Designing a Nanobody Against a Charged, Leucine-Lined Helical Surface

A surface that is greasy in the middle and charged at its edges asks two things of a binder: side chains that fill the leucine-rich ground, and side chains that answer the charges around it. The target here, an addiction module protein from Pseudidiomarina, has such a surface. Its Leu43, Val47, Leu61 and Leu65 lie among acidic residues such as Glu39 and Glu44 and basic ones such as Lys68 and Lys69. All structures and binding outcomes described here were computed, and none was measured.

Target sequence: MNLDAILRDPSAAYEKPDDILNDSNLSYDEKLEVLEQWEYDALELQVATDENMPGAKEVPLDDILAAKKKLKTKKPLK

The binder was a nanobody, which meets its target mainly through three loops, CDR1, CDR2 and CDR3. Its residues are numbered sequentially along the chain.

Starting nanobody: QVKLEESGGGSVQAGGSLRLSCAASGHIYSLYIMGWFRQVPGKEREGVARILTRYGTTWYADSVRDRFTISQDNAKNTVYLQMNSLKLEDTAIYYCTLLYTPSEDYYGLERVWGQGTQVTVSS

Predicted complex (target, then binder):
């Protein structure tokens, strides 16, 4: 699956944020970009209306933040 | 623990303006959402406006769109709600709320609510 398709909807491409870390087809920067897009999408869903909307594939923001932290411990050196 | 201090409420005639402020104090590592809800006694709390602090993206309830403006001062962990062209139906208790994390190693996001400030619009 190409990066543009993943970025359009990360929650459709992965079951959970940690799965991004194990995708050997993505570079470090690409993994970070996907996690940041997912973070933005999750924050947008937390609008001022009812945050418990049924039927959405919603992942808690803390799972995304934990995956970002794990990824950053693996940042490659040049 | 994070505390919210709300100010700027009060009474105003219809068509008037008020500016609400909400200042956060305490341990904040990352601040994600600042916003305002309101509640008329006997009814459910409803969202008014919020800002995604990292991105600057705003949202407004349809009933206040184009009349209210949310803004932030991240240096002071403060959010403002400029309320113009106030109507009788804007009378409510207004609650500030934040979504934040207290530390880099913390797994959970925390939401905190202000004590509320009364806004009364009269004809």
């Amino acid at each position: 699956m190409n990066l543009d398709a993943i970025l359009r909807d990360p929650s459709a491409a992965y079951e959970k944020p940690d799965d991004i870390l194990n995708d050997s087809n993505l570079s470090y920067d690409e993994k970070l970009e996907v996690l940041e897009q997912w973070e933005y999408d999750a924050l947008e869903l937390q609008v001022a209306t009812d945050e418990n909307m049924p039927g959405a594939k919603e992942v808690p923001l803390d799972d995304i933040l934990a995956a970002k932290k794990k990824l950053k411990t693996k940042k490659p050196l040049k | 623990q994070v505390k919210l201090e709300e100010s700027g409420g009060g009474s105003v005639q219809a068509g008037g303006s008020l500016r609400l402020s909400c200042a956060a104090s305490g341990h904040i590592y990352s601040l994600y959402i600042m916003g305002w809800f309101r509640q008329v006694p006997g009814k459910e709390r409803e969202g008014v406006a919020r800002i995604l602090t990292r991105y600057g993206t705003t949202w407004y309830a349809d009933s206040v769109r184009d009349r209210f403006t949310i803004s932030q001062d991240n240096a002071k962990n403060t959010v403002y709600l400029q309320m113009n062209s106030l109507k009788l139906e804007d009378t409510a208790i207004y609650y500030c709320t934040l979504l934040y994390t207290p530390s880099e190693d913390y797994y959970g996001l925390e939401r905190v609510w202000g004590q509320g400030t009364q806004v009364t619009v009269s004809s």

In the starting model, the binder's Tyr32 and Ile33 (CDR1) and Leu52 (CDR2) lay against target Leu43. In CDR2, Tyr55 met Tyr40, Trp59 covered Val47 and Ala48, and Arg54 paired with Glu39, though near the like-charged Lys68. In CDR3, Asp105 paired with Lys69, and Leu109 rested on Leu61 and Leu65. This design was the first template, the running best against which each trial was compared.

Trial 1 combined three CDR2 mutations: arginine 50 to threonine, tyrosine 55 to leucine and threonine 57 to glutamate. Together they seemed, by prediction, to diminish affinity, so the template stayed. Arg50 had lightly touched Gln46, Val47 and Ala48, Tyr55 had covered Tyr40, and Thr57 had brushed Tyr40 and Glu44. No reliable placement was predicted for the variant, so its new contacts are unknown. One possible cause is that Glu57 brought a negative charge near the target's Glu44.

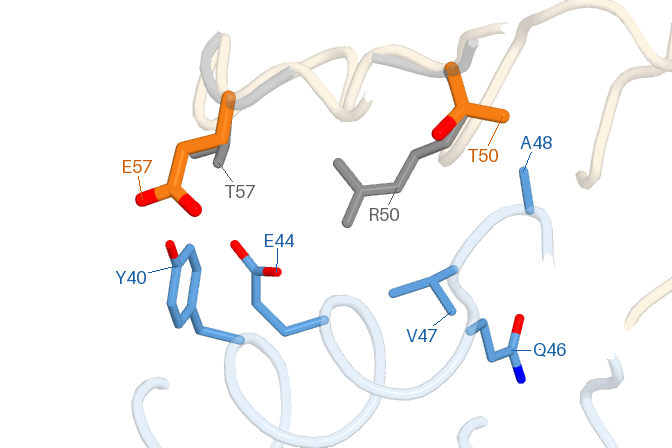
Arginine 50 to threonine and threonine 57 to glutamate, laid onto the earlier pose near target Tyr40, Glu44, Gln46, Val47 and Ala48, with old side chains gray, new ones orange and target residues blue. In every panel, a dashed line is a polar contact in that particular model; the text goes by what most predictions agree on, which may be fewer bonds.

Trial 2 changed one residue in each loop: tyrosine 32 to arginine in CDR1, threonine 57 to isoleucine in CDR2 and leucine 109 to phenylalanine in CDR3. The complex with this triple variant was predicted to be looser than with the template, which was kept. Tyr32 had rested on Leu43 and Leu65, Leu109 on Leu61 and Leu65, and Thr57 had grazed Tyr40 and Glu44. The variant's own placement was too uncertain to read. Arginine's charge may have suited the leucines beneath position 32 poorly.

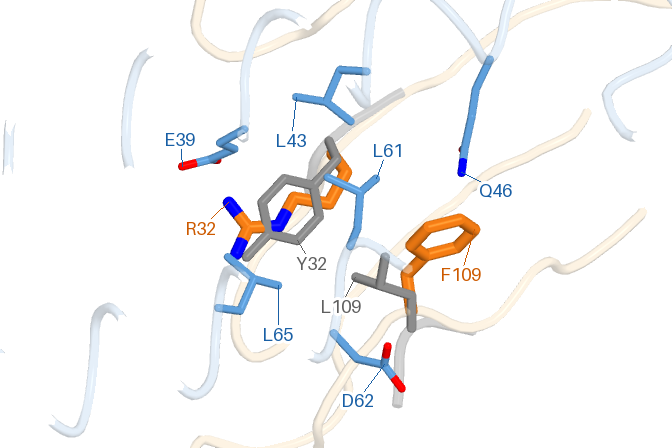
Tyrosine 32 to arginine and leucine 109 to phenylalanine, laid onto the earlier pose beside target Glu39, Leu43, Gln46, Leu61, Asp62 and Leu65.

Trial 3 paired tyrosine 32 to aspartate (CDR1) with tyrosine 55 to methionine (CDR2) and tyrosine 107 to phenylalanine (CDR3). The variant's predicted affinity for the target decreased, and the template was unchanged. Besides the contacts of Tyr32 and Tyr55 already described, Tyr107 had lightly met Asp62 and Ala66. Again the model could not settle how the variant sat. A likely contributor was Asp32, whose negative charge would gain little from Leu43 and Leu65.

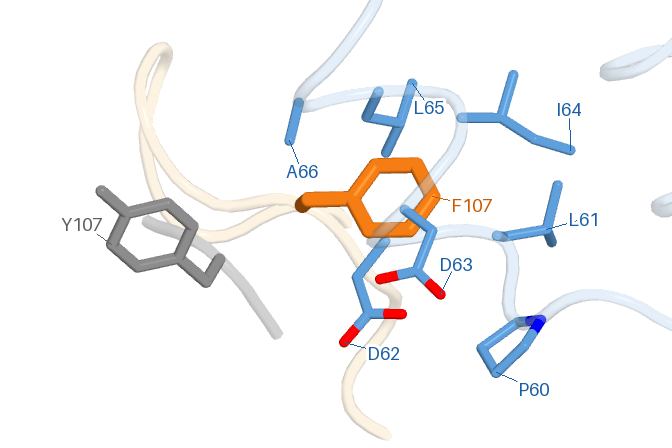
Tyrosine 107 to phenylalanine, laid onto the earlier pose near target Pro60, Leu61, Asp62, Asp63, Ile64, Leu65 and Ala66.

Trial 4 joined tyrosine 55 to tryptophan and tryptophan 59 to methionine, both in CDR2, with glycine 108 to lysine in CDR3. With these mutations applied, binding was predicted to go up, and the triple variant became the template. Trp55 reached Glu39 and Leu43 as well as Tyr40. Met59 kept Val47 but gave up Ala48. Gly108 had only grazed Asp62, whereas Lys108 formed a salt bridge with it, a pairing of opposite charges that plausibly helped. Elsewhere, Tyr32 gained packing and a hydrogen bond with Glu39, and Tyr107 settled on Asp62. The trial does not divide the credit among the three.

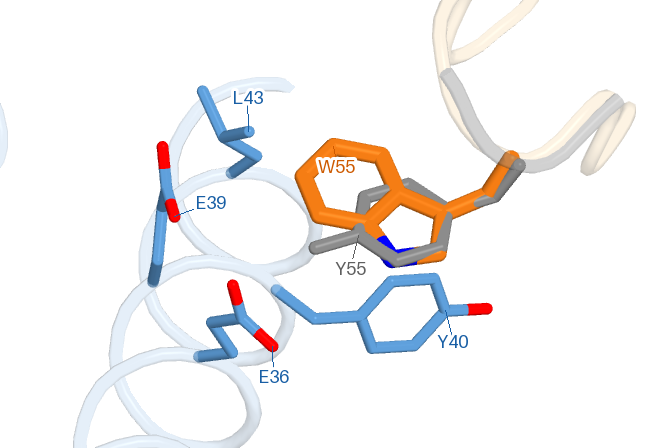
Tyrosine 55 to tryptophan, beside target Glu36, Glu39, Tyr40 and Leu43.

Trial 5 made two CDR3 mutations, glutamate 104 to serine and lysine 108 to arginine. The variant was expected to bind the target less tightly than the template, which therefore stood. Glu104 had packed against Lys69 and formed a salt bridge with it; Ser104 kept only a slight touch. Arg108 likewise lost the salt bridge to Asp62, although it carries the same charge as lysine. The clearer inference concerns serine, which has no charge to offer Lys69.

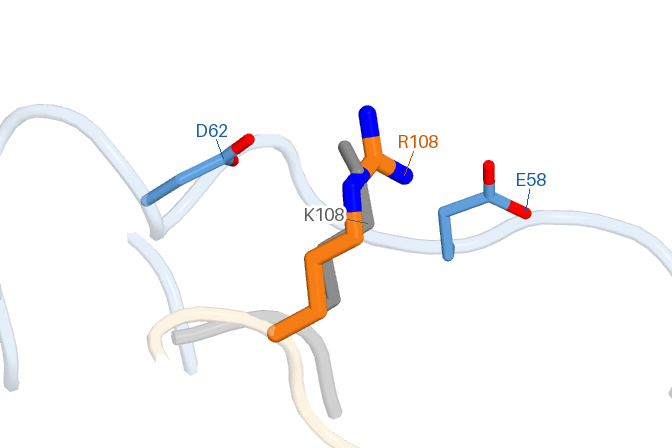
Lysine 108 to arginine, beside target Glu58 and Asp62.

Trial 6 combined leucine 52 to isoleucine in CDR2 with leucine 109 to threonine in CDR3. The pair seemed, by prediction, to enhance affinity and was carried forward. Ile52 kept Leu43 and exchanged Tyr40 for Glu44. Thr109 stayed on Leu61 and hydrogen-bonded to Asp62 through both its side chain and its backbone; leucine's side chain could not have made such a bond, which may explain part of the gain. Lys108 now also lay against Asp62. There were costs: Tyr32 lost its contacts with Glu39, and Arg54 its salt bridge to the same residue.

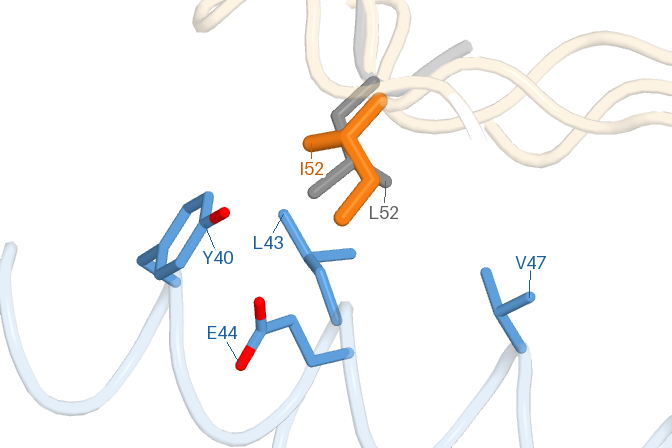
Leucine 52 to isoleucine, near target Tyr40, Leu43, Glu44 and Val47.

Trial 7 altered tyrosine 32 to histidine and isoleucine 33 to valine in CDR1, and arginine 50 to tyrosine in CDR2. The complex with this variant was predicted to be much looser than with the template, which was retained. Tyr32 had covered Leu43 and Leu65, Ile33 had met Leu43, Gln46 and Val47, and Arg50 had packed on Val47 while pairing with Glu51. The variant yielded no dependable arrangement. Tyrosine at position 50 could not have replaced arginine's positive charge, a probable part of the loss.

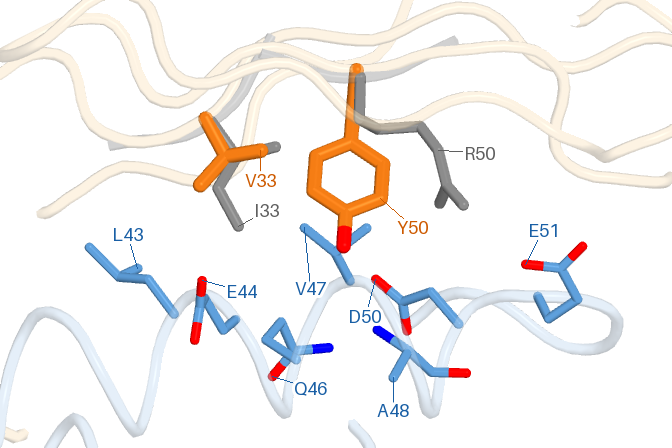
Arginine 50 to tyrosine and isoleucine 33 to valine, laid onto the earlier pose near target Leu43, Glu44, Gln46, Val47, Ala48, Asp50 and Glu51.

Trial 8 tested tyrosine 32 to tryptophan in CDR1 with isoleucine 52 to leucine in CDR2, the latter restoring the starting residue. The double variant's predicted affinity decreased, and the template held. Yet Trp32 touched more than Tyr32 had, adding Glu39 and Leu61 to Leu43 and Leu65. Leu52 took up Tyr40 and released Glu44, while Trp55 lost its contact with Glu39. These contacts alone do not explain the result.

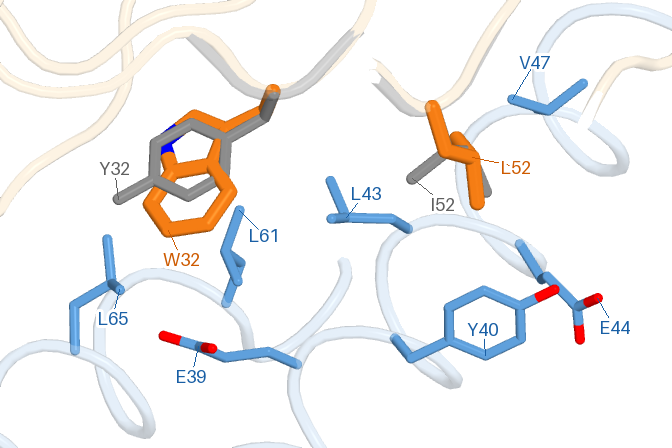
Tyrosine 32 to tryptophan and isoleucine 52 to leucine, near target Glu39, Tyr40, Leu43, Glu44, Val47, Leu61 and Leu65.

Trial 9 made two conservative mutations, leucine 31 to isoleucine in CDR1 and arginine 111 to lysine in CDR3. With both applied, binding was predicted to go up, and the variant became the template. Residue 31 had no steady contact with the target before or after. Residue 111 kept its salt bridge to Asp50, as expected when one positive side chain replaces another. The listed contacts therefore leave the improvement unexplained.

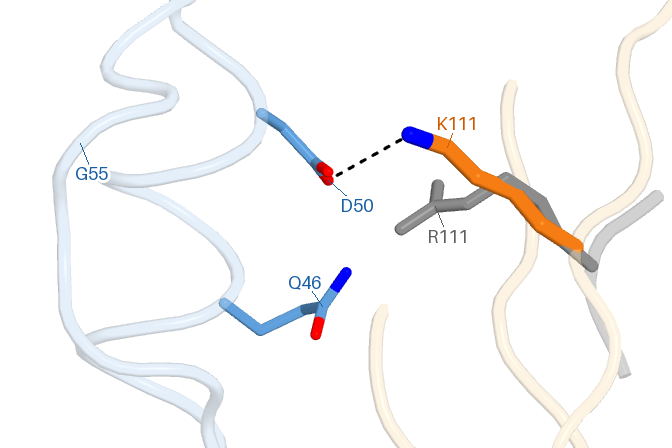
Arginine 111 to lysine, beside target Gln46, Asp50 and Gly55.

Trial 10 returned two CDR2 positions to their starting residues, with tryptophan 55 to tyrosine and methionine 59 to tryptophan. The variant was expected to bind the target far less tightly than the template, which was not replaced. Tyr55 kept Tyr40 but lost Glu39, perhaps because its side chain is smaller than tryptophan's. Trp59 still covered Val47. The whole pose shifted: Lys111 gained a salt bridge to Glu51, while Arg54 lost one to Glu36.

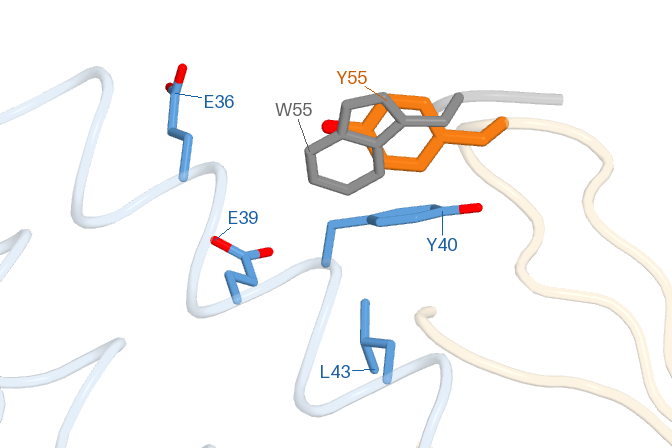
Tryptophan 55 to tyrosine, beside target Glu36, Glu39, Tyr40 and Leu43.

Trial 11 placed arginine at two CDR3 positions, with glutamate 104 to arginine and lysine 108 to arginine. The pair seemed, by prediction, to diminish affinity greatly, leaving the template in place. Glu104 had formed a salt bridge with Lys69, and Lys108 had lain against Asp62. In the variant's shifted pose, neither arginine held a steady contact. Reversing the charge at position 104 probably mattered, since arginine and Lys69 would repel each other.

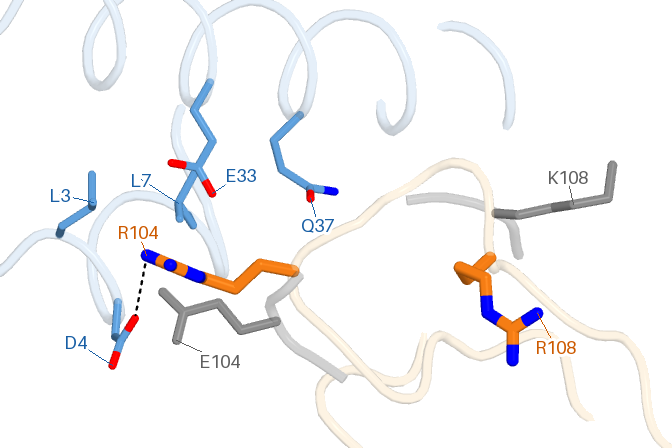
Glutamate 104 to arginine and lysine 108 to arginine, with the old binder laid onto the new pose near target Leu3, Asp4, Leu7, Glu33 and Gln37.

Trial 12 coupled tryptophan 55 to tyrosine in CDR2 with threonine 109 to leucine in CDR3. The resulting complex was predicted to be far looser than with the template, which was kept. Tyr55 again held Tyr40 without Glu39. Leu109 stayed on Leu61, gained Leu65 and kept its backbone hydrogen bond to Asp62, but the side-chain hydrogen bond was gone. Losing that polar link may have outweighed the added greasy contact, though the two mutations were not separated.

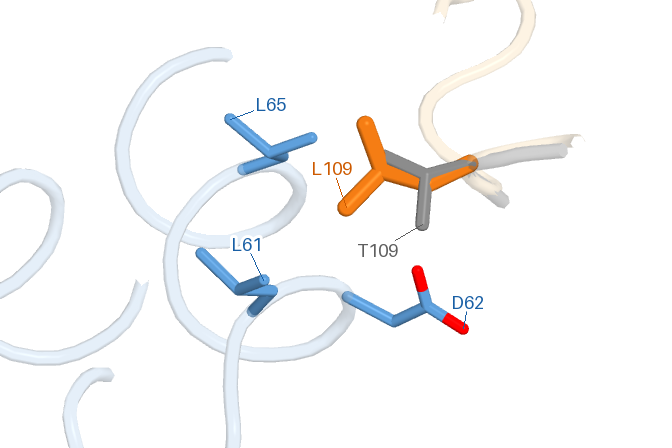
Threonine 109 to leucine, beside target Leu61, Asp62 and Leu65.

Trial 13 changed threonine 57 to alanine in CDR2 and leucine 99 to isoleucine in CDR3. The variant's predicted affinity decreased, so the template remained. Thr57 had packed on Tyr40 and hydrogen-bonded to it; Ala57 kept only the packing. Ile99 settled on Gln46, where Leu99 had made glancing contact with Leu43, Gln46 and Leu61. Alanine's lack of a hydroxyl group offers a reasonable, partial explanation.

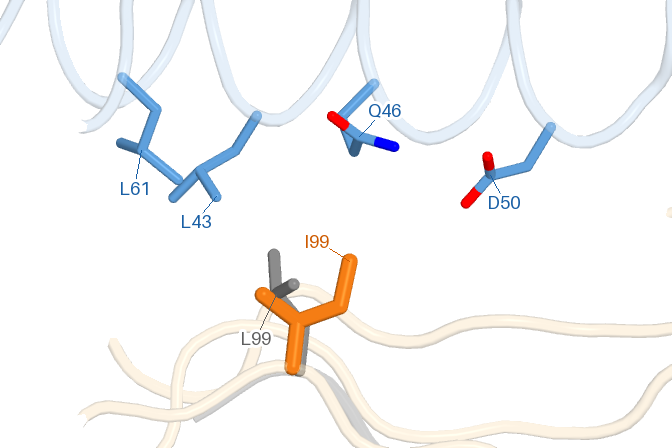
Leucine 99 to isoleucine, near target Leu43, Gln46, Asp50 and Leu61.

Trial 14 restored the starting residues at two CDR2 positions, with isoleucine 52 to leucine and methionine 59 to tryptophan. With both applied, binding was predicted to go down sharply, and the template was unchanged. Leu52 added Tyr40 and Val47 to its contacts with Leu43 and Glu44, and Trp59 added Ala48 to Val47. Thr57 lost its packing on Tyr40. That one loss hardly accounts for so large a drop.

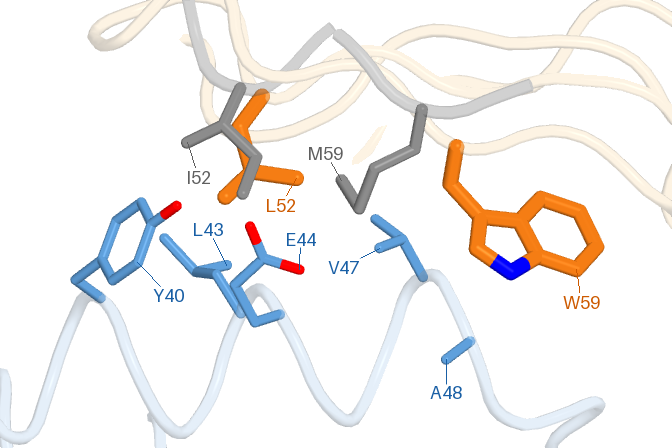
Isoleucine 52 to leucine and methionine 59 to tryptophan, near target Tyr40, Leu43, Glu44, Val47 and Ala48.

Trial 15 altered neighboring CDR1 residues, with tyrosine 32 to phenylalanine and isoleucine 33 to glutamine. The variant was expected to bind the target far less tightly than the template, which stood. Tyr32 had covered Leu43 and Leu65, and Ile33 had met Leu43, Gln46 and Val47. The variant's placement could not be trusted in detail. Polar glutamine probably suited Leu43 and Val47 less well than isoleucine.

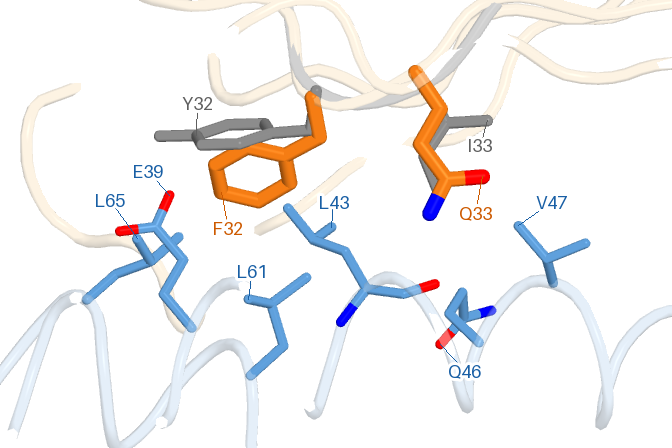
Isoleucine 33 to glutamine and tyrosine 32 to phenylalanine, laid onto the earlier pose near target Glu39, Leu43, Gln46, Val47, Leu61 and Leu65.

Trial 16 spanned all three loops: tyrosine 32 to arginine, tryptophan 55 to tyrosine and threonine 109 to phenylalanine. Together they seemed, by prediction, to diminish affinity greatly, and the template was retained. At stake were Tyr32's cover of Leu43 and Leu65, Trp55's packing on Glu39 and Tyr40, and Thr109's contacts with Leu61 and Asp62. No settled pose showed what replaced them. Phenylalanine's side chain cannot hydrogen-bond to Asp62 as threonine's did, which may be one reason.

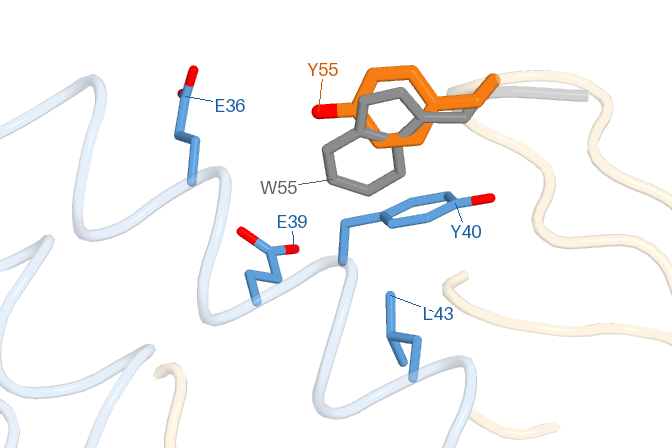
Tryptophan 55 to tyrosine, laid onto the earlier pose beside target Glu36, Glu39, Tyr40 and Leu43.

The overall best was therefore the template established in trial 9. It was predicted to bind far better than the starting design, with moderate confidence in its modelled interface.

Final nanobody: QVKLEESGGGSVQAGGSLRLSCAASGHIYSIYIMGWFRQVPGKEREGVARIITRWGTTMYADSVRDRFTISQDNAKNTVYLQMNSLKLEDTAIYYCTLLYTPSEDYYKTEKVWGQGTQVTVSS

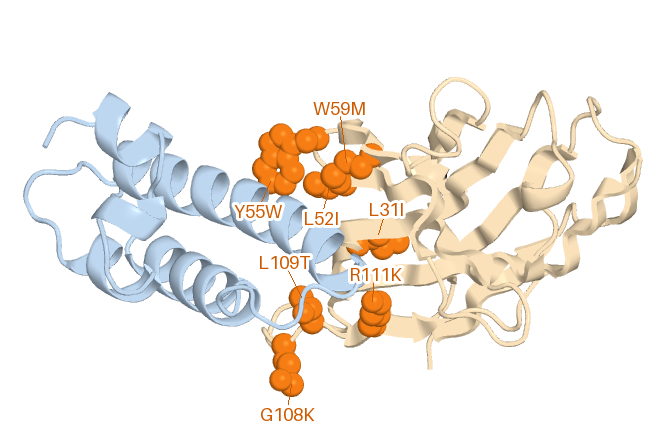
The whole final complex, with the target pale blue, the binder pale orange and the side chains that differ from the start shown as orange spheres.

What the predictions favor for this target is a greasy center with well-placed polar and charged partners around it. In CDR1, they favor Tyr32 over Leu43 and Leu65, and Ile33 over Leu43, Gln46 and Val47. Every replacement tried at these positions belonged to a losing combination, even tryptophan at 32, which made more contacts.

In CDR2, they favor a broad aromatic, Trp55, on Glu39 and Tyr40, with Ile52 on Leu43 and Glu44 and Met59 on Val47. Restoring the starting residues at these positions always accompanied a loss, but never as a lone mutation. Arg50 and Arg54 suit the acidic side of the site, and Thr57 can hydrogen-bond to Tyr40.

In CDR3, acidic Glu104 and Asp105 answer Lys69, while Lys108 and Thr109 engage Asp62 and Lys111 pairs with Asp50. Arginine was not an equal substitute for lysine at 108 in the two combinations that tried it. The designs to avoid, on this evidence, put a positive charge opposite Lys69, a charged side chain over Leu43 and Leu65, or a purely greasy one at position 109. More contact was not reliably better. Because the mutations came in groups, each of these preferences remains a hypothesis to test one residue at a time.